# Antibody Fv mutants against SmbP

The target is the metal-binding protein SmbP from Bacteroidota, possibly a single domain of it.

Target sequence: MEKIIESHKNAAKHLEEAAKHHHEAAKHHEAASHDKAHQSTIKACGHTAVAKDSQKEILKQHVAKK

Starting Fv, numbered sequentially along each chain: VH: EVKLVESGGGLVQPGGSLKLSCAASGITFRLYDMSWVRQTPEKRLEWVAYILSNGGVTYYPDTVKGRFTISRDNAKNSLYLQMSSLRSEDTAMYYCARVGSGSYGSDYFDVWGAGTTVTVSS VL: DIQMTQSPSSLSASLGGKVTITCKASQDVDKYLAWYQHKPGKGPRLLIQYASRLQPDIPSRFTGSGSGRDYSFSISNLEPEDIAIYYCLQDSDDYTFGGGTQLEIK

This is the structural model for those sequences.
């Protein structure tokens, strides 16, 4: 129970981080700071991948619990 | 109780290398992003490295980029900082820090260890 | 890089009093600002996140406010345990700490 709650909280955290870093990337593109935009894009995509891993763990726990 | 314990600090000559370790307990380590933060002798706090919970992305400020490498071993609940080409300005207390959940994608360091001291002197 | 200017660098106040510390960012940080307390021999302790959101277990006599580039942190009803160095941290773009404020209680 507590681990499934923690997994949900971490999925939400990483999705919000992904959104924040996409906003950063857009700002950097507007400023023509292409290296920084690339870094922000990588951060956003990285957080998205972590969130997907947390969602998989949540789904495994829901299946085990029925 | 969440607990972070740093080790591996010491005295090293300029140009030398040192590897710091951080042992985590009381949390599901693989779910948390982690960071290293240092406090200089002048009592300034400086962020030095960040790693995603799955290890897939790492990033650094320009001051240490290319010289420091953050890594983690989720099976061992351990975080590492490999430091190379050390300079006198790298002298600091190095803290292991967990990145906590924040509002609107804020990330902040919500759990810290007590630190390990690195001294770089000739 | 975002610079954080924290003021004052040190201050002294009486028990039961109130102090205010400020941080000014070189650009808008959109409330991505936290406040930390640091005592010798321990790691820093998070007090406030997202400009004004008090962490669990932190007394309500600690407050934070601000927006844009200008942020304030206050401690009321000062106690001896509040002797520490206080730092702001922006996390709008990477991480930059303010220079710190040493609080003494006379």
């Amino acid at each position: 129970m507590e681990k499934i709650i923690e997994s949900h909280k971490n999925a939400a955290k990483h999705l919000e981080e992904a959104a924040k870093h996409h906003h950063e990337a857009a700002k950097h593109h507007e400023a023509a700071s292409h290296d920084k935009a690339h870094q922000s894009t990588i951060k956003a995509c990285g957080h998205t991948a972590v969130a997907k891993d947390s969602q998989k763990e949540i789904l495994k726990q829901h299946v085990a619990k029925k | 109780e969440v607990k972070l314990v740093e080790s591996g600090g010491g005295l090293v000559q300029p140009g030398g290398s040192l590897k710091l370790s951080c042992a985590a307990s009381g949390i599901t380590f693989r779910l948390y992003d982690m960071s290293w933060v240092r406090q200089t002798p002048e009592k300034r706090l400086e962020w030095v490295a960040y790693i995603l919970s799955n290890g897939g992305v790492t990033y650094y400020p320009d001051t240490v980029k290319g010289r420091f490498t953050i890594s983690r071993d989720n099976a061992k609940n351990s975080l590492y900082l490999q430091m190379s080409s050390l300079r006198s300005e790298d002298t600091a207390m190095y803290y292991c820090a967990r990145v906590g959940s924040g509002s609107y994608g804020s990330d902040y360091f919500d759990v810290w260890g007590a630190g390990t001291t690195v001294t770089v002197s000739s | 890089d975002i610079q954080m200017t924290q003021s004052p660098s040190s201050l002294s106040a009486s028990l039961g009093g109130k102090v205010t510390i400020t941080c000014k960012a070189s650009q808008d940080v959109d409330k991505y600002l936290a406040w930390y307390q640091h005592k010798p021999g321990k790691g820093p302790r998070l007090l406030i996140q997202y400009a004004s959101r008090l962490q669990p277990d932190i007394p309500s006599r600690f407050t934070g406010s601000g927006s844009g580039r200008d942020y304030s942190f206050s401690i009321s009803n000062l106690e001896p345990e509040d002797i520490a160095i206080y730092y702001c941290l922006q996390d709008s773009d990477d991480y930059t700490f303010g220079g710190g404020t040493q609080l003494e209680i006379k």

All structures and binding outcomes here are model predictions, and experiments might show otherwise.

## VL Ser92Trp

VL Ser92, in CDR-L3, grazes target Lys20 and Glu24. The mutant ranks about level with the starting design, which remains the incumbent. Trp92 packs against Lys20, Glu24 and Lys27, but VH salt bridges to Lys13 and Lys20 disappear, perhaps cancelling the gain.

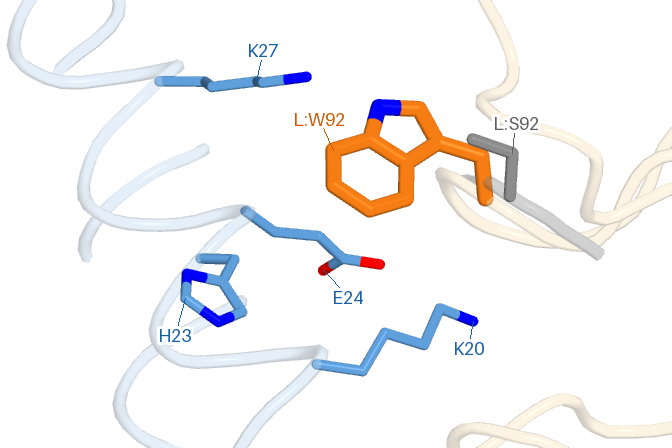
VL Ser92Trp with target Lys20, His23, Glu24 and Lys27, showing the old side chain in gray, the new in orange and target residues in blue. Each close-up shows one of several predicted models, with close polar atoms joined by dashes; the description keeps to bonds found in a majority of the models.

## VH Asp107Ser

VH Asp107, in CDR-H3, forms a salt bridge with target Lys20 while pressed against the like-charged Glu17. The mutant ranks better and becomes the incumbent. Ser107 only brushes Glu17, suggesting that relief from repulsion outweighs the lost bridge. Elsewhere, VL Asp1 gains a salt bridge to target Lys36, and VH Thr28 and Tyr32 lose their hold on Glu6.

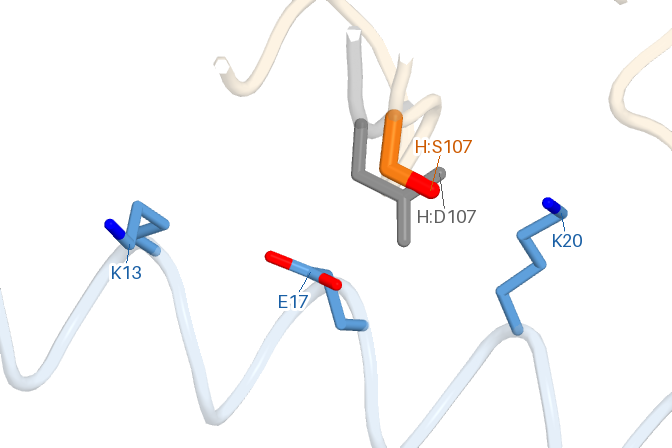
VH Asp107Ser with target Lys13, Glu17 and Lys20.

## VH Ser103Ala/Gly105Ile

In CDR-H3, VH Ser103 has no lasting target contact, and Gly105 lies lightly against target Glu16, Glu17 and Lys20. This pair ranks far worse than the incumbent. Ala103 grazes Glu16, while Ile105 packs against it and makes a backbone hydrogen bond. These contacts do not explain the drop; the loop may need glycine's flexibility, though neither mutation is isolated.

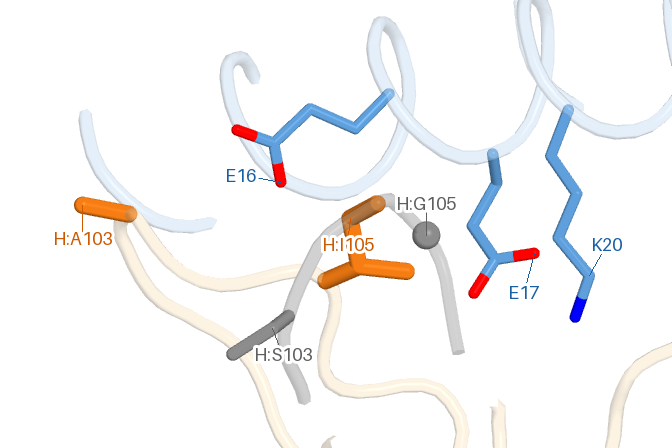
VH Ser103Ala/Gly105Ile with target Glu16, Glu17 and Lys20.

## VH Tyr59Asp

VH Tyr59, in CDR-H2, rests against target Lys43. The ranking is essentially unchanged, and the incumbent stays. Asp59 forms a salt bridge with Lys43 and contacts Gln39, while VH Tyr50 gains a hydrogen bond to His47. The charge pair may simply compensate for the lost aromatic ring.

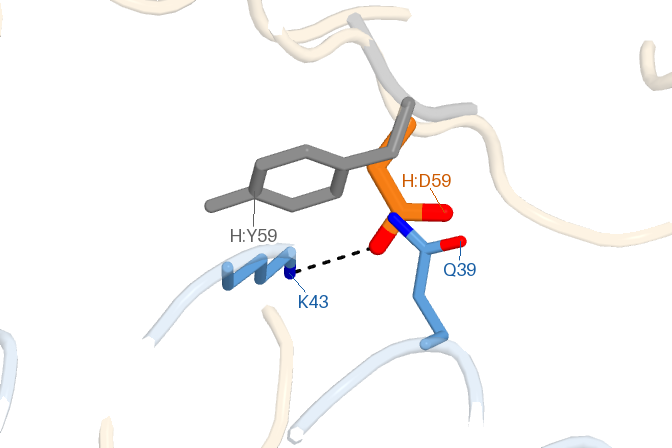
VH Tyr59Asp with target Gln39 and Lys43.

## VH Gly105Arg/Ser106Trp

VH Gly105 skims target Glu16, Glu17 and Lys20, and its CDR-H3 neighbor Ser106 skims Lys20. With both replaced, the design ranks far worse. Arg105 forms a salt bridge with Glu16, and Trp106 hardly reaches Glu17. Added bulk may distort the loop at a cost that one charge pair cannot repay.

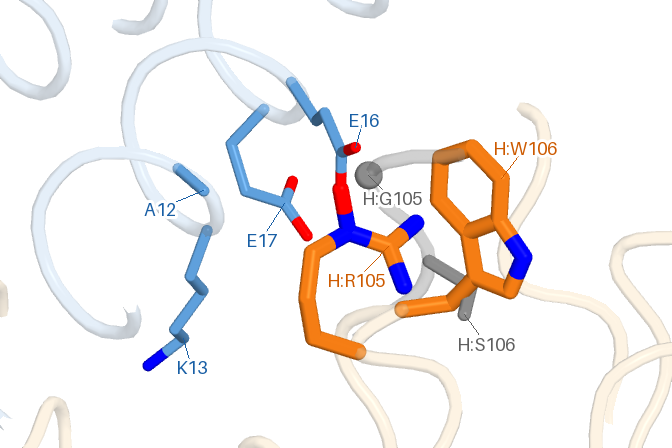
VH Gly105Arg/Ser106Trp with target Ala12, Lys13, Glu16 and Glu17, the old binder overlaid on the new pose.

## VH Ser53Asp/Ser101Gly

VH Ser53, in CDR-H2, lightly contacts target His14 and Val50, while Ser101, in CDR-H3, packs against Lys13. The mutant ranks worse. Asp53 hydrogen-bonds to His14, but Gly101 keeps little contact with Lys13. Either the lost packing or a charge placed near hydrophobic Val50 could be responsible.

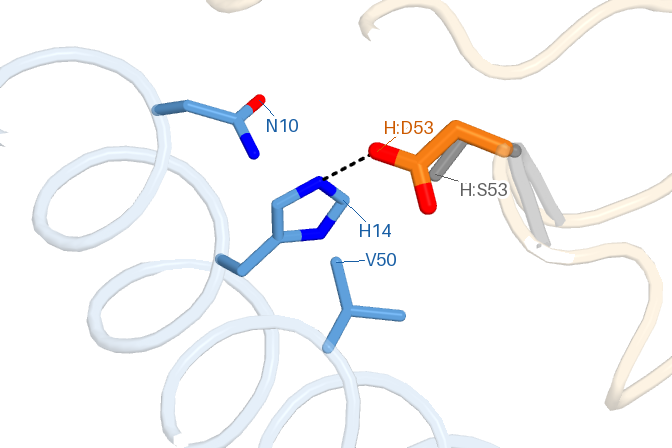
VH Ser53Asp with target Asn10, His14 and Val50.

## VH Leu52Phe/Ser101Arg

VH Leu52, in CDR-H2, lies over target Gly46 and His47, and VH Ser101 meets Lys13. The combination ranks worse than the incumbent. Phe52 extends its packing to Lys43 and Val50, and Arg101 pairs with Glu6, but the VL Asp1 bridge to Lys36 is lost. Arg101 also lies against target Lys9 and Lys13, where positive charge may be unwelcome.

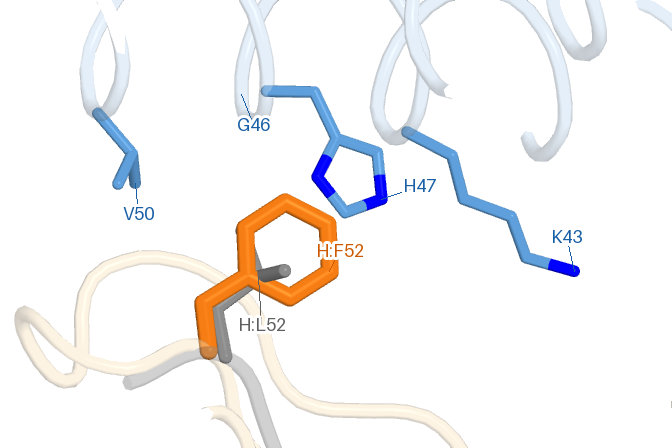
VH Leu52Phe with target Lys43, Gly46, His47 and Val50.

## VH Val99Asp/Ser107Asn

Within CDR-H3, VH Val99 makes no consistent target contact and Ser107 brushes target Glu17. A worse ranking results. Asp99 bridges to Lys13 but sits near Glu17, Asn107 makes only glancing contacts, and VH Ser101 stops packing on Lys13. The short acid may pay for its bridge in repulsion and displaced packing, though Asn107 could equally be the cause.

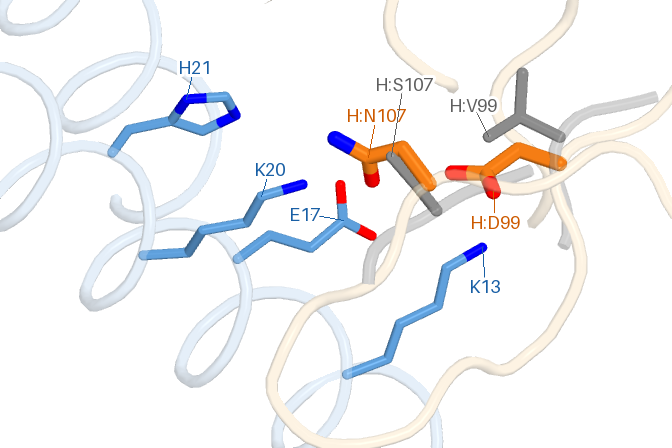
VH Val99Asp/Ser107Asn with target Lys13, Glu17, Lys20 and His21.

## VH Tyr59Leu

The incumbent's VH Tyr59 packs against target Lys43. Leucine here ranks worse. It still touches Lys43, but offers neither an aromatic face nor a negative charge, which probably makes it a poorer partner for lysine.

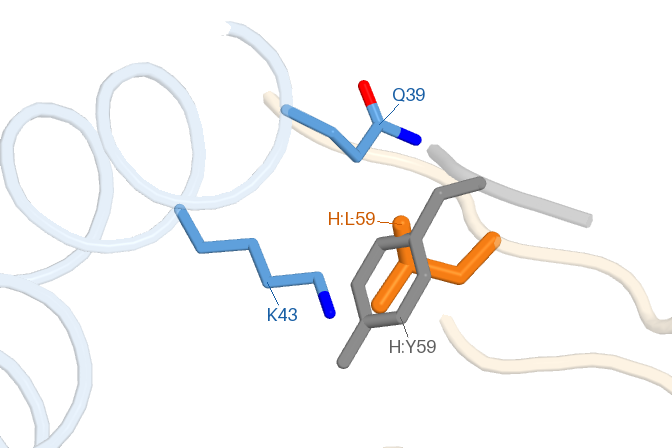
VH Tyr59Leu with target Gln39 and Lys43.

## VH Tyr59Glu

Glutamate now replaces the same VH tyrosine beside target Lys43. The mutant ranks worse. Glu59 packs against Lys43 without forming the salt bridge seen with aspartate, so the longer side chain apparently misplaces its charge.

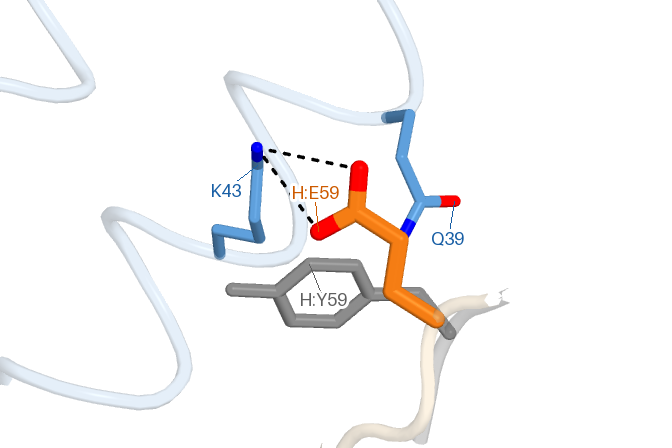
VH Tyr59Glu with target Gln39 and Lys43.

## VH Leu31Ile/VL Asp91Val

VH Leu31, in CDR-H1, grazes target Asn10, Lys13 and His14. VL Asp91, in CDR-L3, holds Lys20 through a salt bridge and a backbone hydrogen bond. Together the mutations rank worse. Ile31 remains peripheral, and Val91 keeps only the backbone bond. Removing the acid beside Lys20 is the likelier cost, though it is not tested alone.

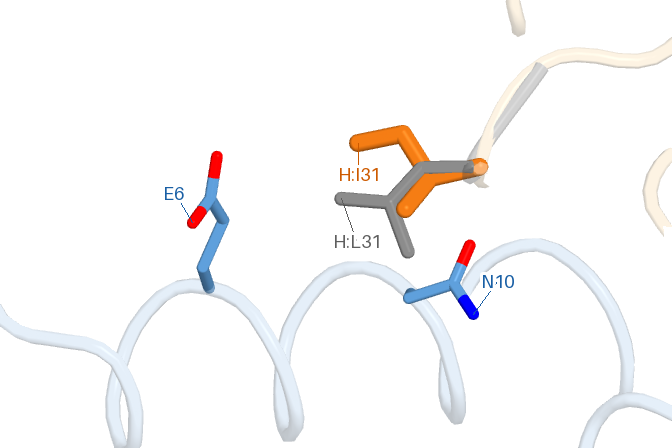
VH Leu31Ile with target Glu6 and Asn10.

## VH Tyr59Asp/VL Gln55Ala/VL Ser92Thr

VH Tyr59 contacts target Lys43, VL Gln55 in CDR-L2 has no stable target contact, and VL Ser92 grazes Lys20 and Glu24. This mutant ranks better, and all three mutations pass into the new incumbent. Asp59 bridges to Lys43, Ala55 stays out of contact, and the backbones of Thr92 and VH Gly105 gain hydrogen bonds to Lys20. VL Asp91 and Asp94 lose their bridges to Lys20 and Lys43, respectively. Since Tyr59Asp alone is neutral, the gain probably involves the VL mutations, perhaps through better seating around Lys20.

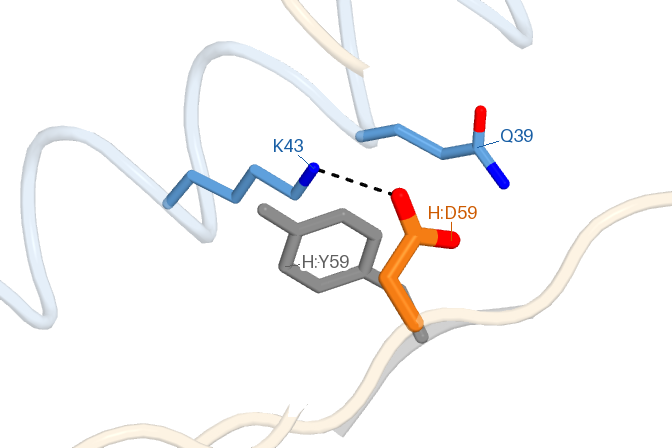
VH Tyr59Asp with target Gln39 and Lys43.

## VH Leu52Gln/Ser106Tyr

VH Leu52 covers target Gly46, His47 and Val50, while VH Ser106 just reaches Glu17. The pair ranks far worse. The complex cannot be placed reliably, so no new contacts can be assigned. A polar group on this largely nonpolar patch, or bulk in CDR-H3, could each disrupt the fit.

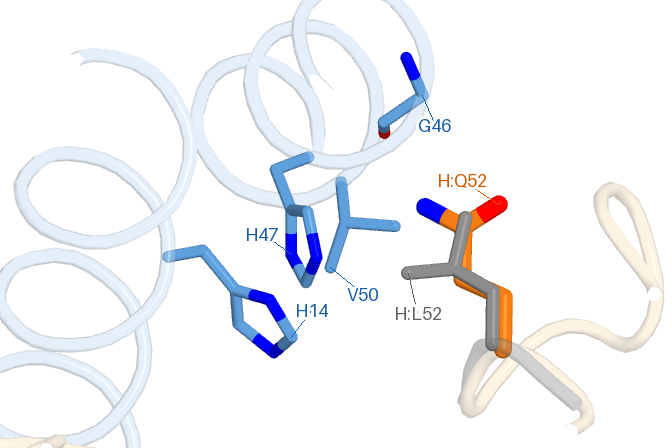
VH Leu52Gln with target His14, Gly46, His47 and Val50, the mutant overlaid on the earlier design's pose.

## VH Leu31Ile/Val99Glu

In the incumbent, VH Leu31 packs against target Glu6 and VH Val99 grazes Lys13. The double mutant ranks better and takes over as incumbent. Ile31 makes only faint contacts, whereas Glu99 forms a salt bridge with Lys13 despite nearby Glu17. That bridge is a plausible source of the gain. Asp99 also forms it in a mutant that ranks worse, however, so side-chain reach or the accompanying mutations may matter.

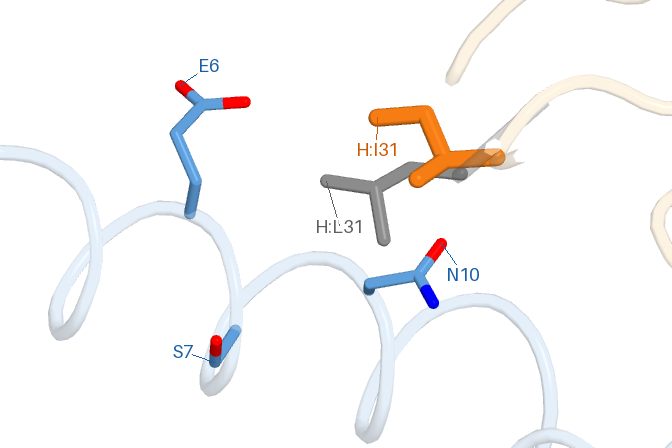
VH Leu31Ile with target Glu6, Ser7 and Asn10.

## VH Ile31Thr/VH Tyr104Phe/VL Asp93Glu

VH Ile31 skims target Glu6, Asn10 and His14, and the VH Tyr104 backbone hydrogen-bonds to Glu16. VL Asp93, in CDR-L3, lies against Glu24 and hydrogen-bonds to His21, His28, Ser40 and, through backbone, Lys43. The triple mutant ranks worse. Thr31 and Phe104 preserve their predecessors' contacts, but Glu93 loses the His21 bond, and the VL Asp1 bridge to Lys36 disappears. The longer acid may fit this polar site less well, though its effect is not isolated.

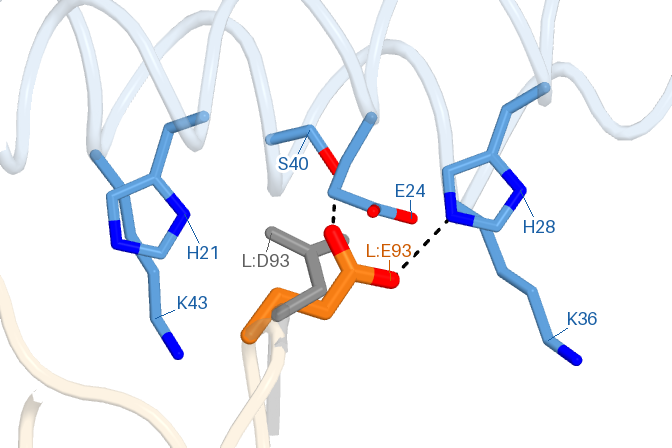
VL Asp93Glu with target His21, Glu24, His28, Lys36, Ser40 and Lys43.

## Final design

The best design carries VH Leu31Ile/Tyr59Asp/Val99Glu/Asp107Ser and VL Gln55Ala/Ser92Thr. It ranks far better than the start, and its interface is predicted with confidence.

Final sequences: VH: EVKLVESGGGLVQPGGSLKLSCAASGITFRIYDMSWVRQTPEKRLEWVAYILSNGGVTDYPDTVKGRFTISRDNAKNSLYLQMSSLRSEDTAMYYCAREGSGSYGSSYFDVWGAGTTVTVSS VL: DIQMTQSPSSLSASLGGKVTITCKASQDVDKYLAWYQHKPGKGPRLLIQYASRLAPDIPSRFTGSGSGRDYSFSISNLEPEDIAIYYCLQDTDDYTFGGGTQLEIK

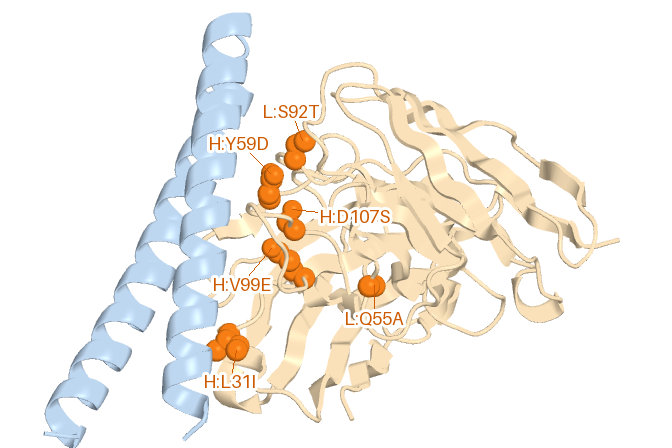
The final complex, with the target pale blue, the binder pale orange and side chains that differ from the start as orange spheres.

## What the predictions favor

On this helical surface, the predictions favor well-placed acids facing the target's lysines: VH Glu99 at Lys13, VH Asp59 at Lys43 and VL Asp1 at Lys36. At VH 59, tyrosine serves about as well, while leucine and glutamate fall short. Beside target Glu17, VH 107 does better as a small, neutral serine than as aspartate.

Target Lys20 is held by VL Tyr32 packing and by hydrogen bonds from VH Ser107 and the backbones of VH Gly105, VL Asp91 and VL Thr92. The VH Tyr104 and Gly105 backbones engage Glu16. VL Asp93 suits the polar site formed by target His21, His28 and Ser40, and VH Leu52 gives moderately sized hydrophobic cover to Gly46, His47 and Val50.

Bulk at VH 105 and 106 is best avoided, as is replacing VH Leu52, VH Ser101 or VL Asp91, although these cautions all come from combined mutations. Extra contacts alone do not reliably improve predicted binding.